# Side-chain requirements for a minibinder against a RelE/StbE family toxin

## The site

A binder at this site had to cover hydrophobic side chains, accommodate the charges around them and meet the backbone of a β-strand, all at once. The target, a RelE/StbE family addiction module toxin from Verrucomicrobiota, presented a helical face of leucines and alanines bordered by arginine and acidic residues, with a strand alongside. No experimental measurements were used, and all structures and binding effects described here were computational predictions.

Target sequence: MDFKVIWTPRGLESLRSALEYVAERNPDAAARLGTAILRGVGRLEQFPHLGHVFHKLGRDDVREMPVRPYRVFYRVIEPQRVVYVLTVWHGARQEPDFQGDDIQ

Starting binder sequence: MDEEERELRERAEEPGMSPEQVLKGLFLPAKIQVKRRIRRARREYGEDSEELRRAIRRIRRRARRLARVALRILINVLEALAEQ

Structure prediction before any mutation:
Amino acid sequence: MDFKVIWTPRGLESLRSALEYVAERNPDAAARLGTAILRGVGRLEQFPHLGHVFHKLGRDDVREMPVRPYRVFYRVIEPQRVVYVLTVWHGARQEPDFQGDDIQ
Amino acid sequence: MDEEERELRERAEEPGMSPEQVLKGLFLPAKIQVKRRIRRARREYGEDSEELRRAIRRIRRRARRLARVALRILINVLEALAEQ
Repeated sequence: MDFKVIWTPRGLESLRSALEYVAERNPDAAARLGTAILRGVGRLEQFPHLGHVFHKLGRDDVREMPVRPYRVFYRVIEPQRVVYVLTVWHGARQEPDFQGDDIQ
Repeated sequence: MDEEERELRERAEEPGMSPEQVLKGLFLPAKIQVKRRIRRARREYGEDSEELRRAIRRIRRRARRLARVALRILINVLEALAEQ
């Protein structure tokens, strides 16, 4: 049985911001990035543990999947078989702060 | 069972998001932002100014670029699904 993939509001906004930023400079690169992100996230339906655990939080349910130069952070909720896409984050930035609604 | 788990369970009842629904979510905020940005430019530059016309062209060009990118992403994703 597959996991359900749900994008949080922060996840959607971060995807939009990333695509806008890249598209201003290179629309073809933005299309490739968006395609790679959506295809990679789509694989989480069957393989929710594909990305590696983001150990900095001290918990095992938040993972990251690289789509260079971005990192896709997501949370796996095993009992409900749900994956929440939390944020799309540029690798050169300071790591995201997951306090608040995105992790609760 | 605490309140945090109750909230997550309620969110889990939401339908999964298809690629089309994700891309729709990108378009809606962009349309609202275009209108808001044009209103702001009118306040800043005044009506019928050359600065306003340039700002509107820039705002609309950026929006068209994002829309074209989103369409290409959708096509690429749908083509990959059809080849399964």

The 84-residue binder had three helices. Helix 1 and the following loop lay by the target strand spanning Lys4 to Trp7, while helices 2 and 3 covered the helical face. Each variant was made from, and compared with, the best design so far, termed the parent.

## The strand edge and the helical face

With E13R and E14D in the sequence, predicted affinity was lower. In the parent, binder Glu13 only grazed target Lys4, while binder Glu14 made a backbone hydrogen bond to it. Placing arginine near that lysine or shortening the loop residue may have disturbed this edge, but the variant had no reliable pose from which to judge.

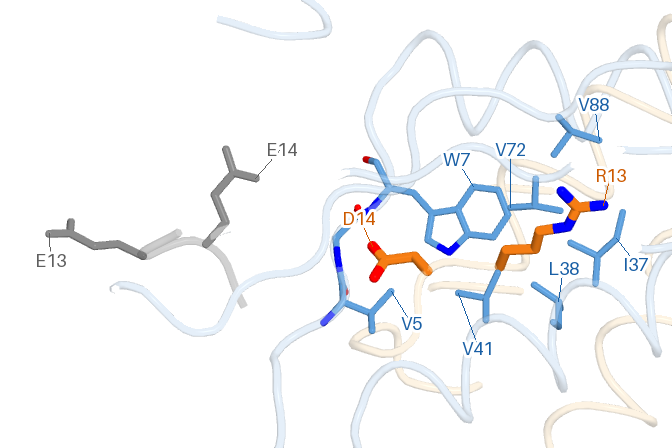
E14D and E13R overlaid on the parent's pose near target Val5, Ile6 and Trp7, with old side chains gray, new ones orange and target residues blue. Throughout, dashed lines are the polar contacts of just the one model drawn; the text follows the consensus of the predictions, so the two can differ.

Carrying E13I, V22I and I73P, the binder was impaired in predicted binding. Its pose was uncertain. Binder Val22 had rested against target Trp7 and Leu38, and binder Ile73 against target Leu19, Ala31 and Gly34. Proline lacks the amide hydrogen that a helix needs, making I73P a plausible cause, although it was not tested alone.

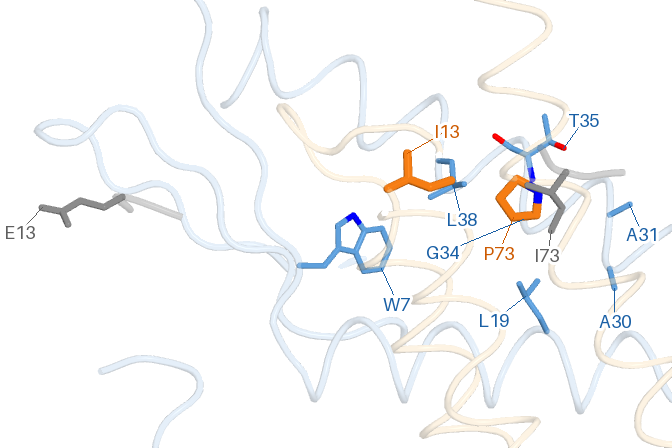
I73P and E13I overlaid on the parent's pose, with target Trp7, Leu19, Ala31 and Gly34.

R72W was classified as strongly affinity-reducing in the predictions. Binder Arg72 had formed a salt bridge with target Asp28 and lain against target Ala31. No dependable pose emerged with tryptophan, whose bulky neutral ring probably could not replace a flexible, positively charged side chain.

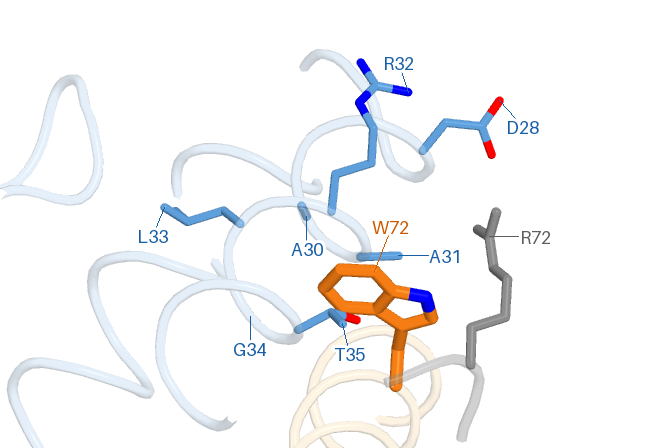
R72W overlaid on the parent's pose beside target Asp28 and Ala31.

The combination of L26M and L66E was a large predicted regression from the parent. Binder Leu26 had contacted target Leu15 and Arg16, and binder Leu66 had covered target Arg16, Leu19 and Glu20. A carboxylate at 66 would face both a leucine and another acid, a likely penalty, but the complex could not be placed reliably and the two changes were not separated.

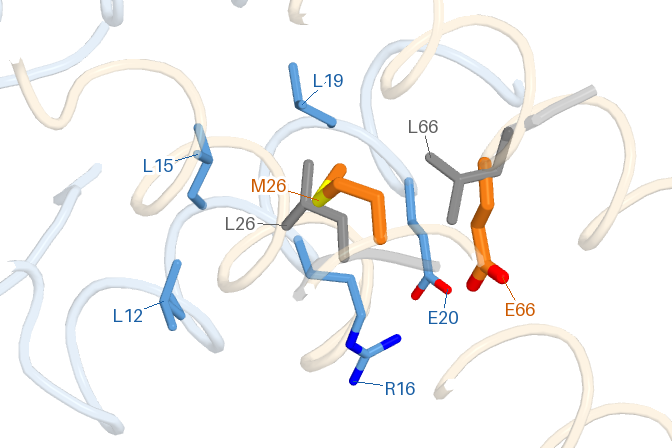
L26M and L66E overlaid on the parent's pose, with target Leu15, Arg16, Leu19 and Glu20.

## The contacts of helices 2 and 3

The variant with V22E, Q33M and R72Y fell far short of the parent in modelled binding. It gave no trustworthy pose. The changes put a charge where binder Val22 had met target Trp7 and Leu38, removed the glutamine that hydrogen-bonded to target Arg16, and removed the salt-bridge partner of target Asp28. Any of these could have contributed.

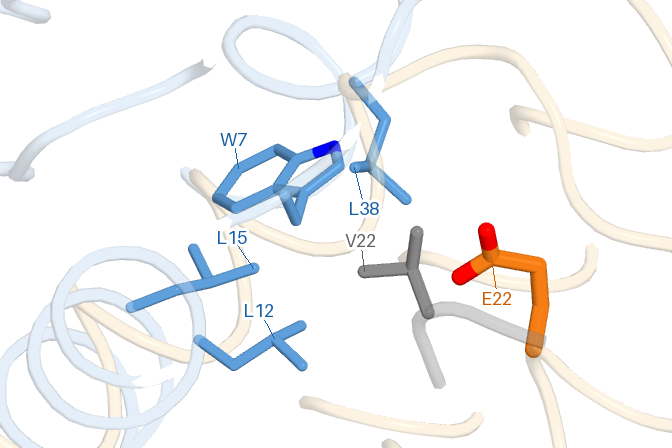
V22E overlaid on the parent's pose among target Trp7, Leu12, Leu15 and Leu38.

In terms of predicted binding, N76L was a step backward. Binder Asn76 had both touched and hydrogen-bonded to target Thr35. Leucine is similar in size but cannot make that bond, suggesting that the polar amide mattered, though the variant's own placement remained unresolved.

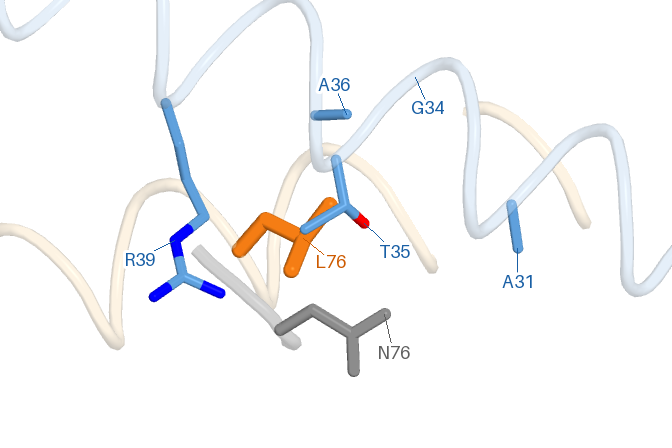
N76L overlaid on the parent's pose near target Thr35 and Arg39.

Once L26I and Q33I were introduced, predicted affinity was higher. Binder Ile26 retained the contacts with target Leu15 and Arg16, while binder Ile33 lay against Arg16 in place of the former hydrogen bond. Binder Ala12 lost contact with target Val82. The aliphatic stem of arginine can serve as a packing surface, which may explain the gain, but neither change was isolated. Both were carried forward.

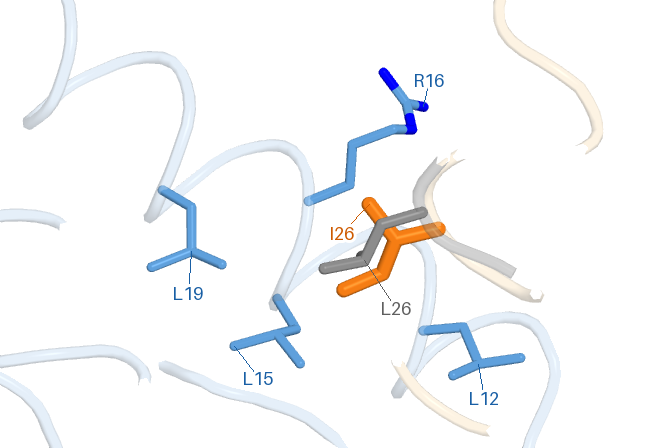
L26I with target Leu12, Leu15, Arg16 and Leu19.

With R54E, the binder was essentially unchanged in predicted binding. Neither residue at this helix 3 position made a persistent target contact, which probably explained the tolerance of charge reversal. Elsewhere, binder Ala12 gained contact with target Gln80 and binder Glu4 lost contact with target Asp101. The parent was retained.

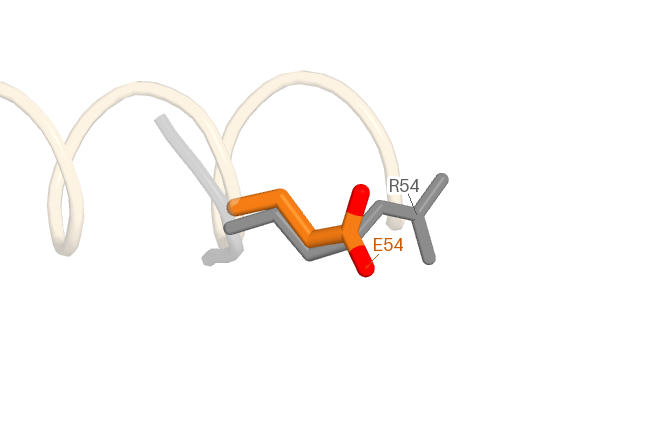
R54E, with no target residue close enough to be drawn.

## Helix 1 and the strand-pairing loop

The predictions classed M17R as strongly affinity-reducing. Binder Met17 had paired its backbone with that of target Val5 and laid its side chain against target Ile6, Trp7 and Leu12. Arginine yielded no reliable pose, perhaps because its long, charged side chain was poorly accommodated in these largely nonpolar surroundings.

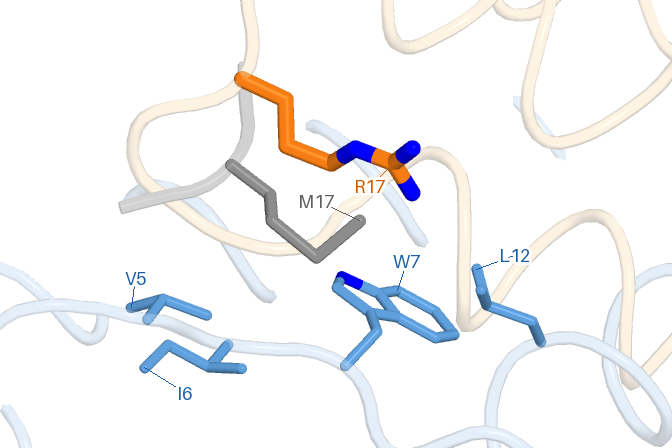
M17R overlaid on the parent's pose beside target Val5, Ile6, Trp7 and Leu12.

R11P was a predicted improvement on the parent. Binder Arg11 had contacted target Ile6 and Pro9, whereas proline only brushed target Gln80. Binder Leu8 lost its backbone hydrogen bond to target Tyr84, and binder Glu4 no longer approached the like-charged target Asp101. Relief of that repulsion may have helped, but R54E had removed it without benefit, so the contacts did not explain the gain. This variant became the parent.

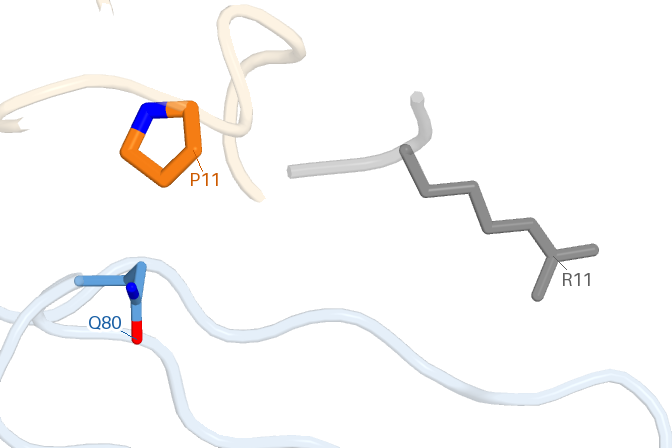
R11P near target Gln80, with the previous binder overlaid on the new pose.

The variant combining E13D, P19Q and I33V underperformed the parent in computed binding. Binder Gln19, replacing a proline that had grazed target Leu38, hydrogen-bonded to target Trp7 and the backbones of Val5 and Leu38. However, the pose shifted, and binder Met17 switched its backbone pairing from target Val5 to Trp7. Binder Asp13 made no lasting contact, and binder Val33 scarcely reached target Arg16. The new hydrogen bonds apparently did not offset the altered register and thinner packing.

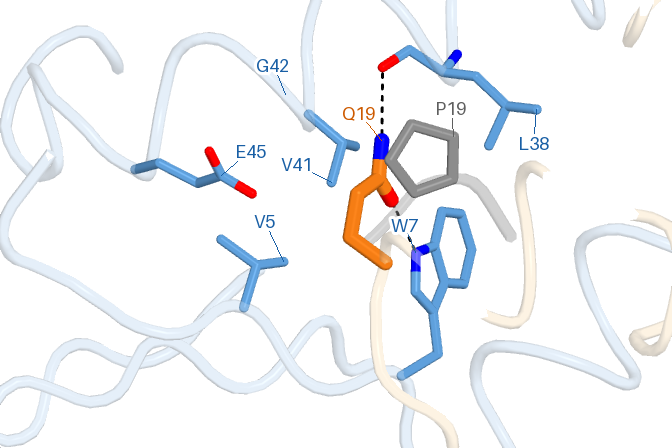
P19Q with target Val5, Trp7 and Leu38, with the previous binder overlaid on the new pose.

## The acidic rim

For predicted binding, R72Y was a step down from the parent. Binder Tyr72 lost the salt bridge to target Asp28 and kept only marginal contact with target Ala31. Together with R72W, this single change suggested that an aromatic ring was a poor substitute for the charge.

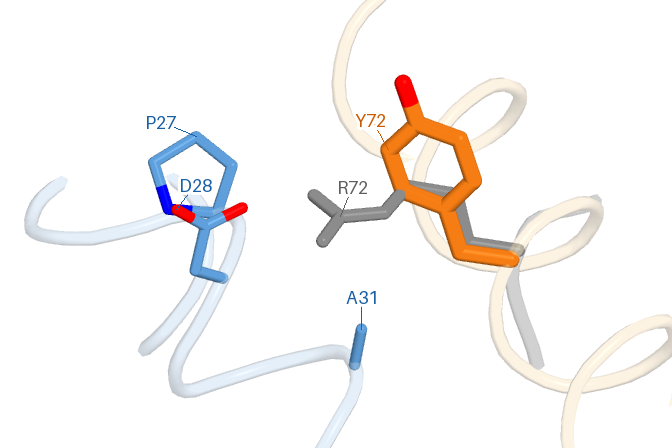
R72Y beside target Pro27, Asp28 and Ala31.

With I26L, R65L and R72N in place, predicted affinity was lower. Binder Leu26 contacted target Leu19 instead of Leu15, while keeping Leu12 and Arg16. Binder Leu65 touched target Ala23 but gave up the salt bridge and backbone hydrogen bond to target Glu24, and binder Asn72 lost the bridge to target Asp28. The pose shifted, again pairing binder Met17 with target Trp7 rather than Val5. Losing two ion pairs was a plausible cause, although the three effects could not be separated.

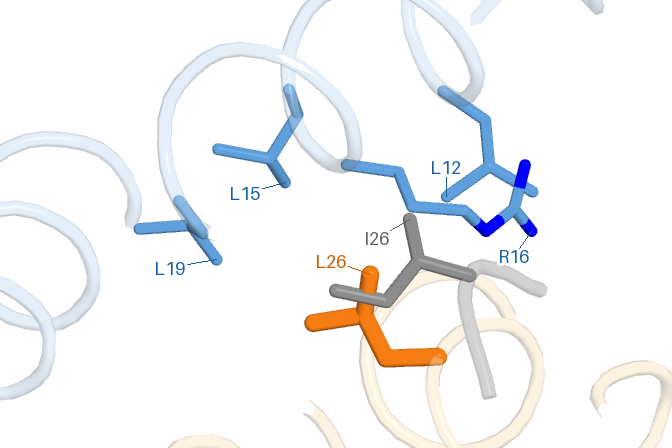
I26L among target Leu12, Leu15, Arg16 and Leu19.

## Helix 2 and the adjoining loop

Carrying P29L, the binder was improved in predicted binding. Binder Pro29 had made no stable target contact, whereas leucine reached target Leu12 and Glu13. It probably extended the hydrophobic patch beside binder Ile26 and may also have regularized helix 2. At the rim, binder Arg62 gained a salt bridge to target Glu20, while binder Arg61 lost its bridge to target Glu24 and binder Arg65 its hydrogen bond to the Glu24 backbone. The change was kept.

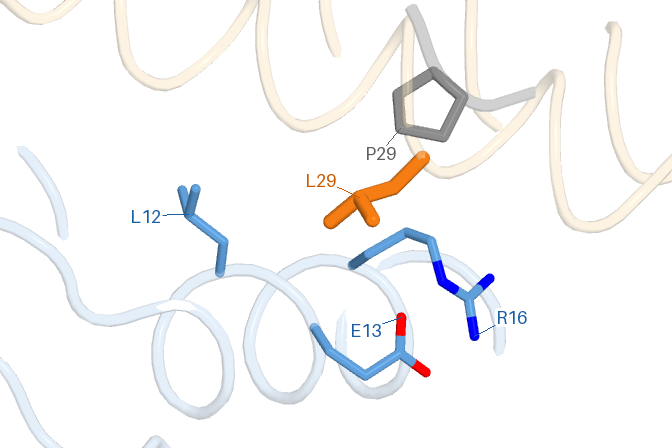
P29L with target Leu12, Glu13 and Arg16.

I26K was classified as affinity-reducing in the modelling. Binder Ile26 had nestled against target Leu12, Leu15 and Arg16, but lysine made no sustained contact and the binder adopted a different pose. Burying a positive charge between leucines and an arginine was presumably too costly.

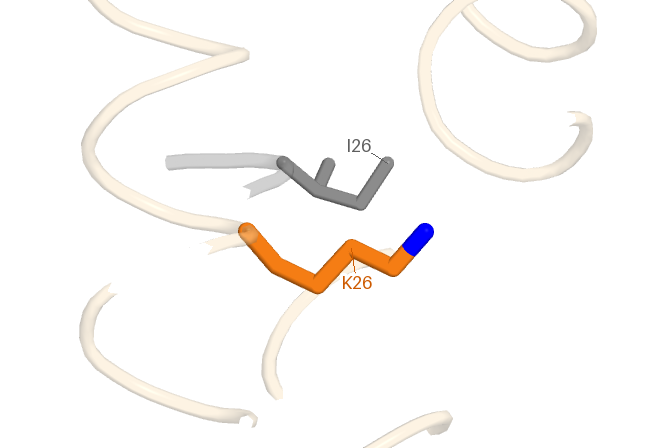
I26K, with the previous binder overlaid on the new pose and no target residue close enough to be drawn.

I26W was a large predicted regression from the parent. No reliable pose was obtained. Tryptophan is hydrophobic, but was probably too large for the space that isoleucine filled against target Leu12, Leu15 and Arg16, implying that shape mattered as well as polarity.

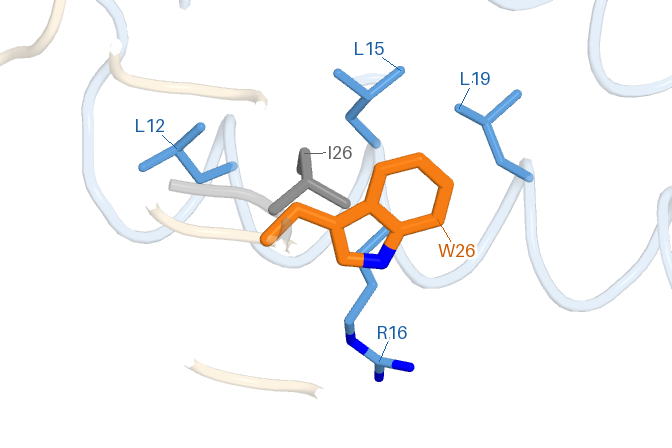
I26W with target Leu12, Leu15, Arg16 and Leu19.

The variant with P11I, M17Q and R54E outperformed the parent in predicted binding. Binder Gln17 preserved the backbone pairing with target Val5 and the contact with Ile6, and traded packing on target Trp7 and Leu12 for a hydrogen bond to the Trp7 backbone. Binder positions 11 and 54 had no persistent contacts before or after. Binder Leu29 gained contact with target Arg16, and binder Val77 lost contact with target Thr35. R54E alone had been neutral on an earlier parent, and the extra bond to the strand offered a plausible but unisolated explanation. All three changes were retained.

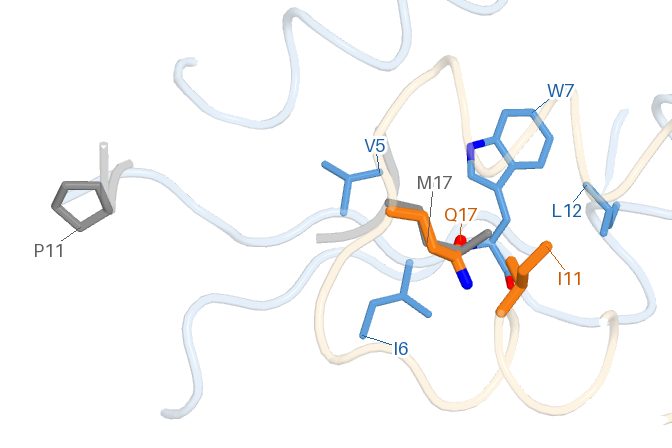
M17Q and P11I, with target Val5, Ile6, Trp7 and Leu12.

## The assembled interface

This last variant was the best overall, with a confidently modelled interface and predicted binding far better than that of the starting design. It differed from the start by R11I, M17Q, L26I, P29L, Q33I and R54E.

Final binder sequence: MDEEERELREIAEEPGQSPEQVLKGIFLLAKIIVKRRIRRARREYGEDSEELREAIRRIRRRARRLARVALRILINVLEALAEQ

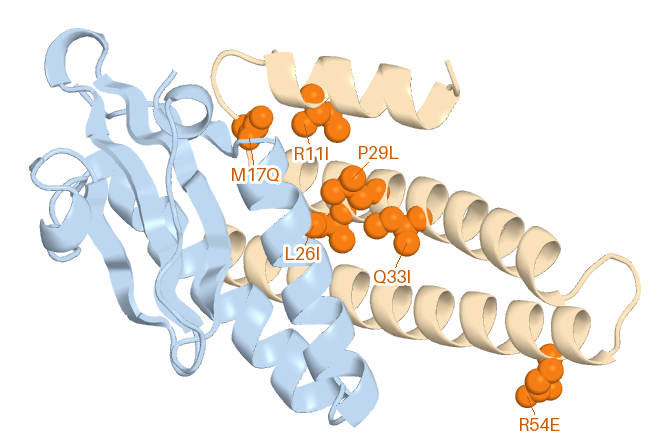
The whole final complex, with the target pale blue, the binder pale orange and side chains that differ from the start shown as orange spheres.

The predictions favored an aliphatic center, with binder Ile26, Leu29 and Ile33 covering the patch formed by target Leu12, Leu15 and Arg16. Binder Val22, Leu23, Leu66, Val69 and Ile73 completed the nonpolar surface, although their individual contributions were not tested. Around this center, the models favored Arg72 opposite target Asp28 and Asn76 opposite target Thr35, and retained Arg62 and Arg65 against target Glu24. At binder position 17, they favored a neutral side chain with the backbone paired to target Val5.

The changes to avoid, according to the predictions, were lysine or tryptophan at binder position 26, arginine at 17, aromatic rings at 72 and leucine at 76. Acids at 22 or 66, proline at 73 and a shifted strand register also accompanied weaker predicted binding, but only in variants with several changes.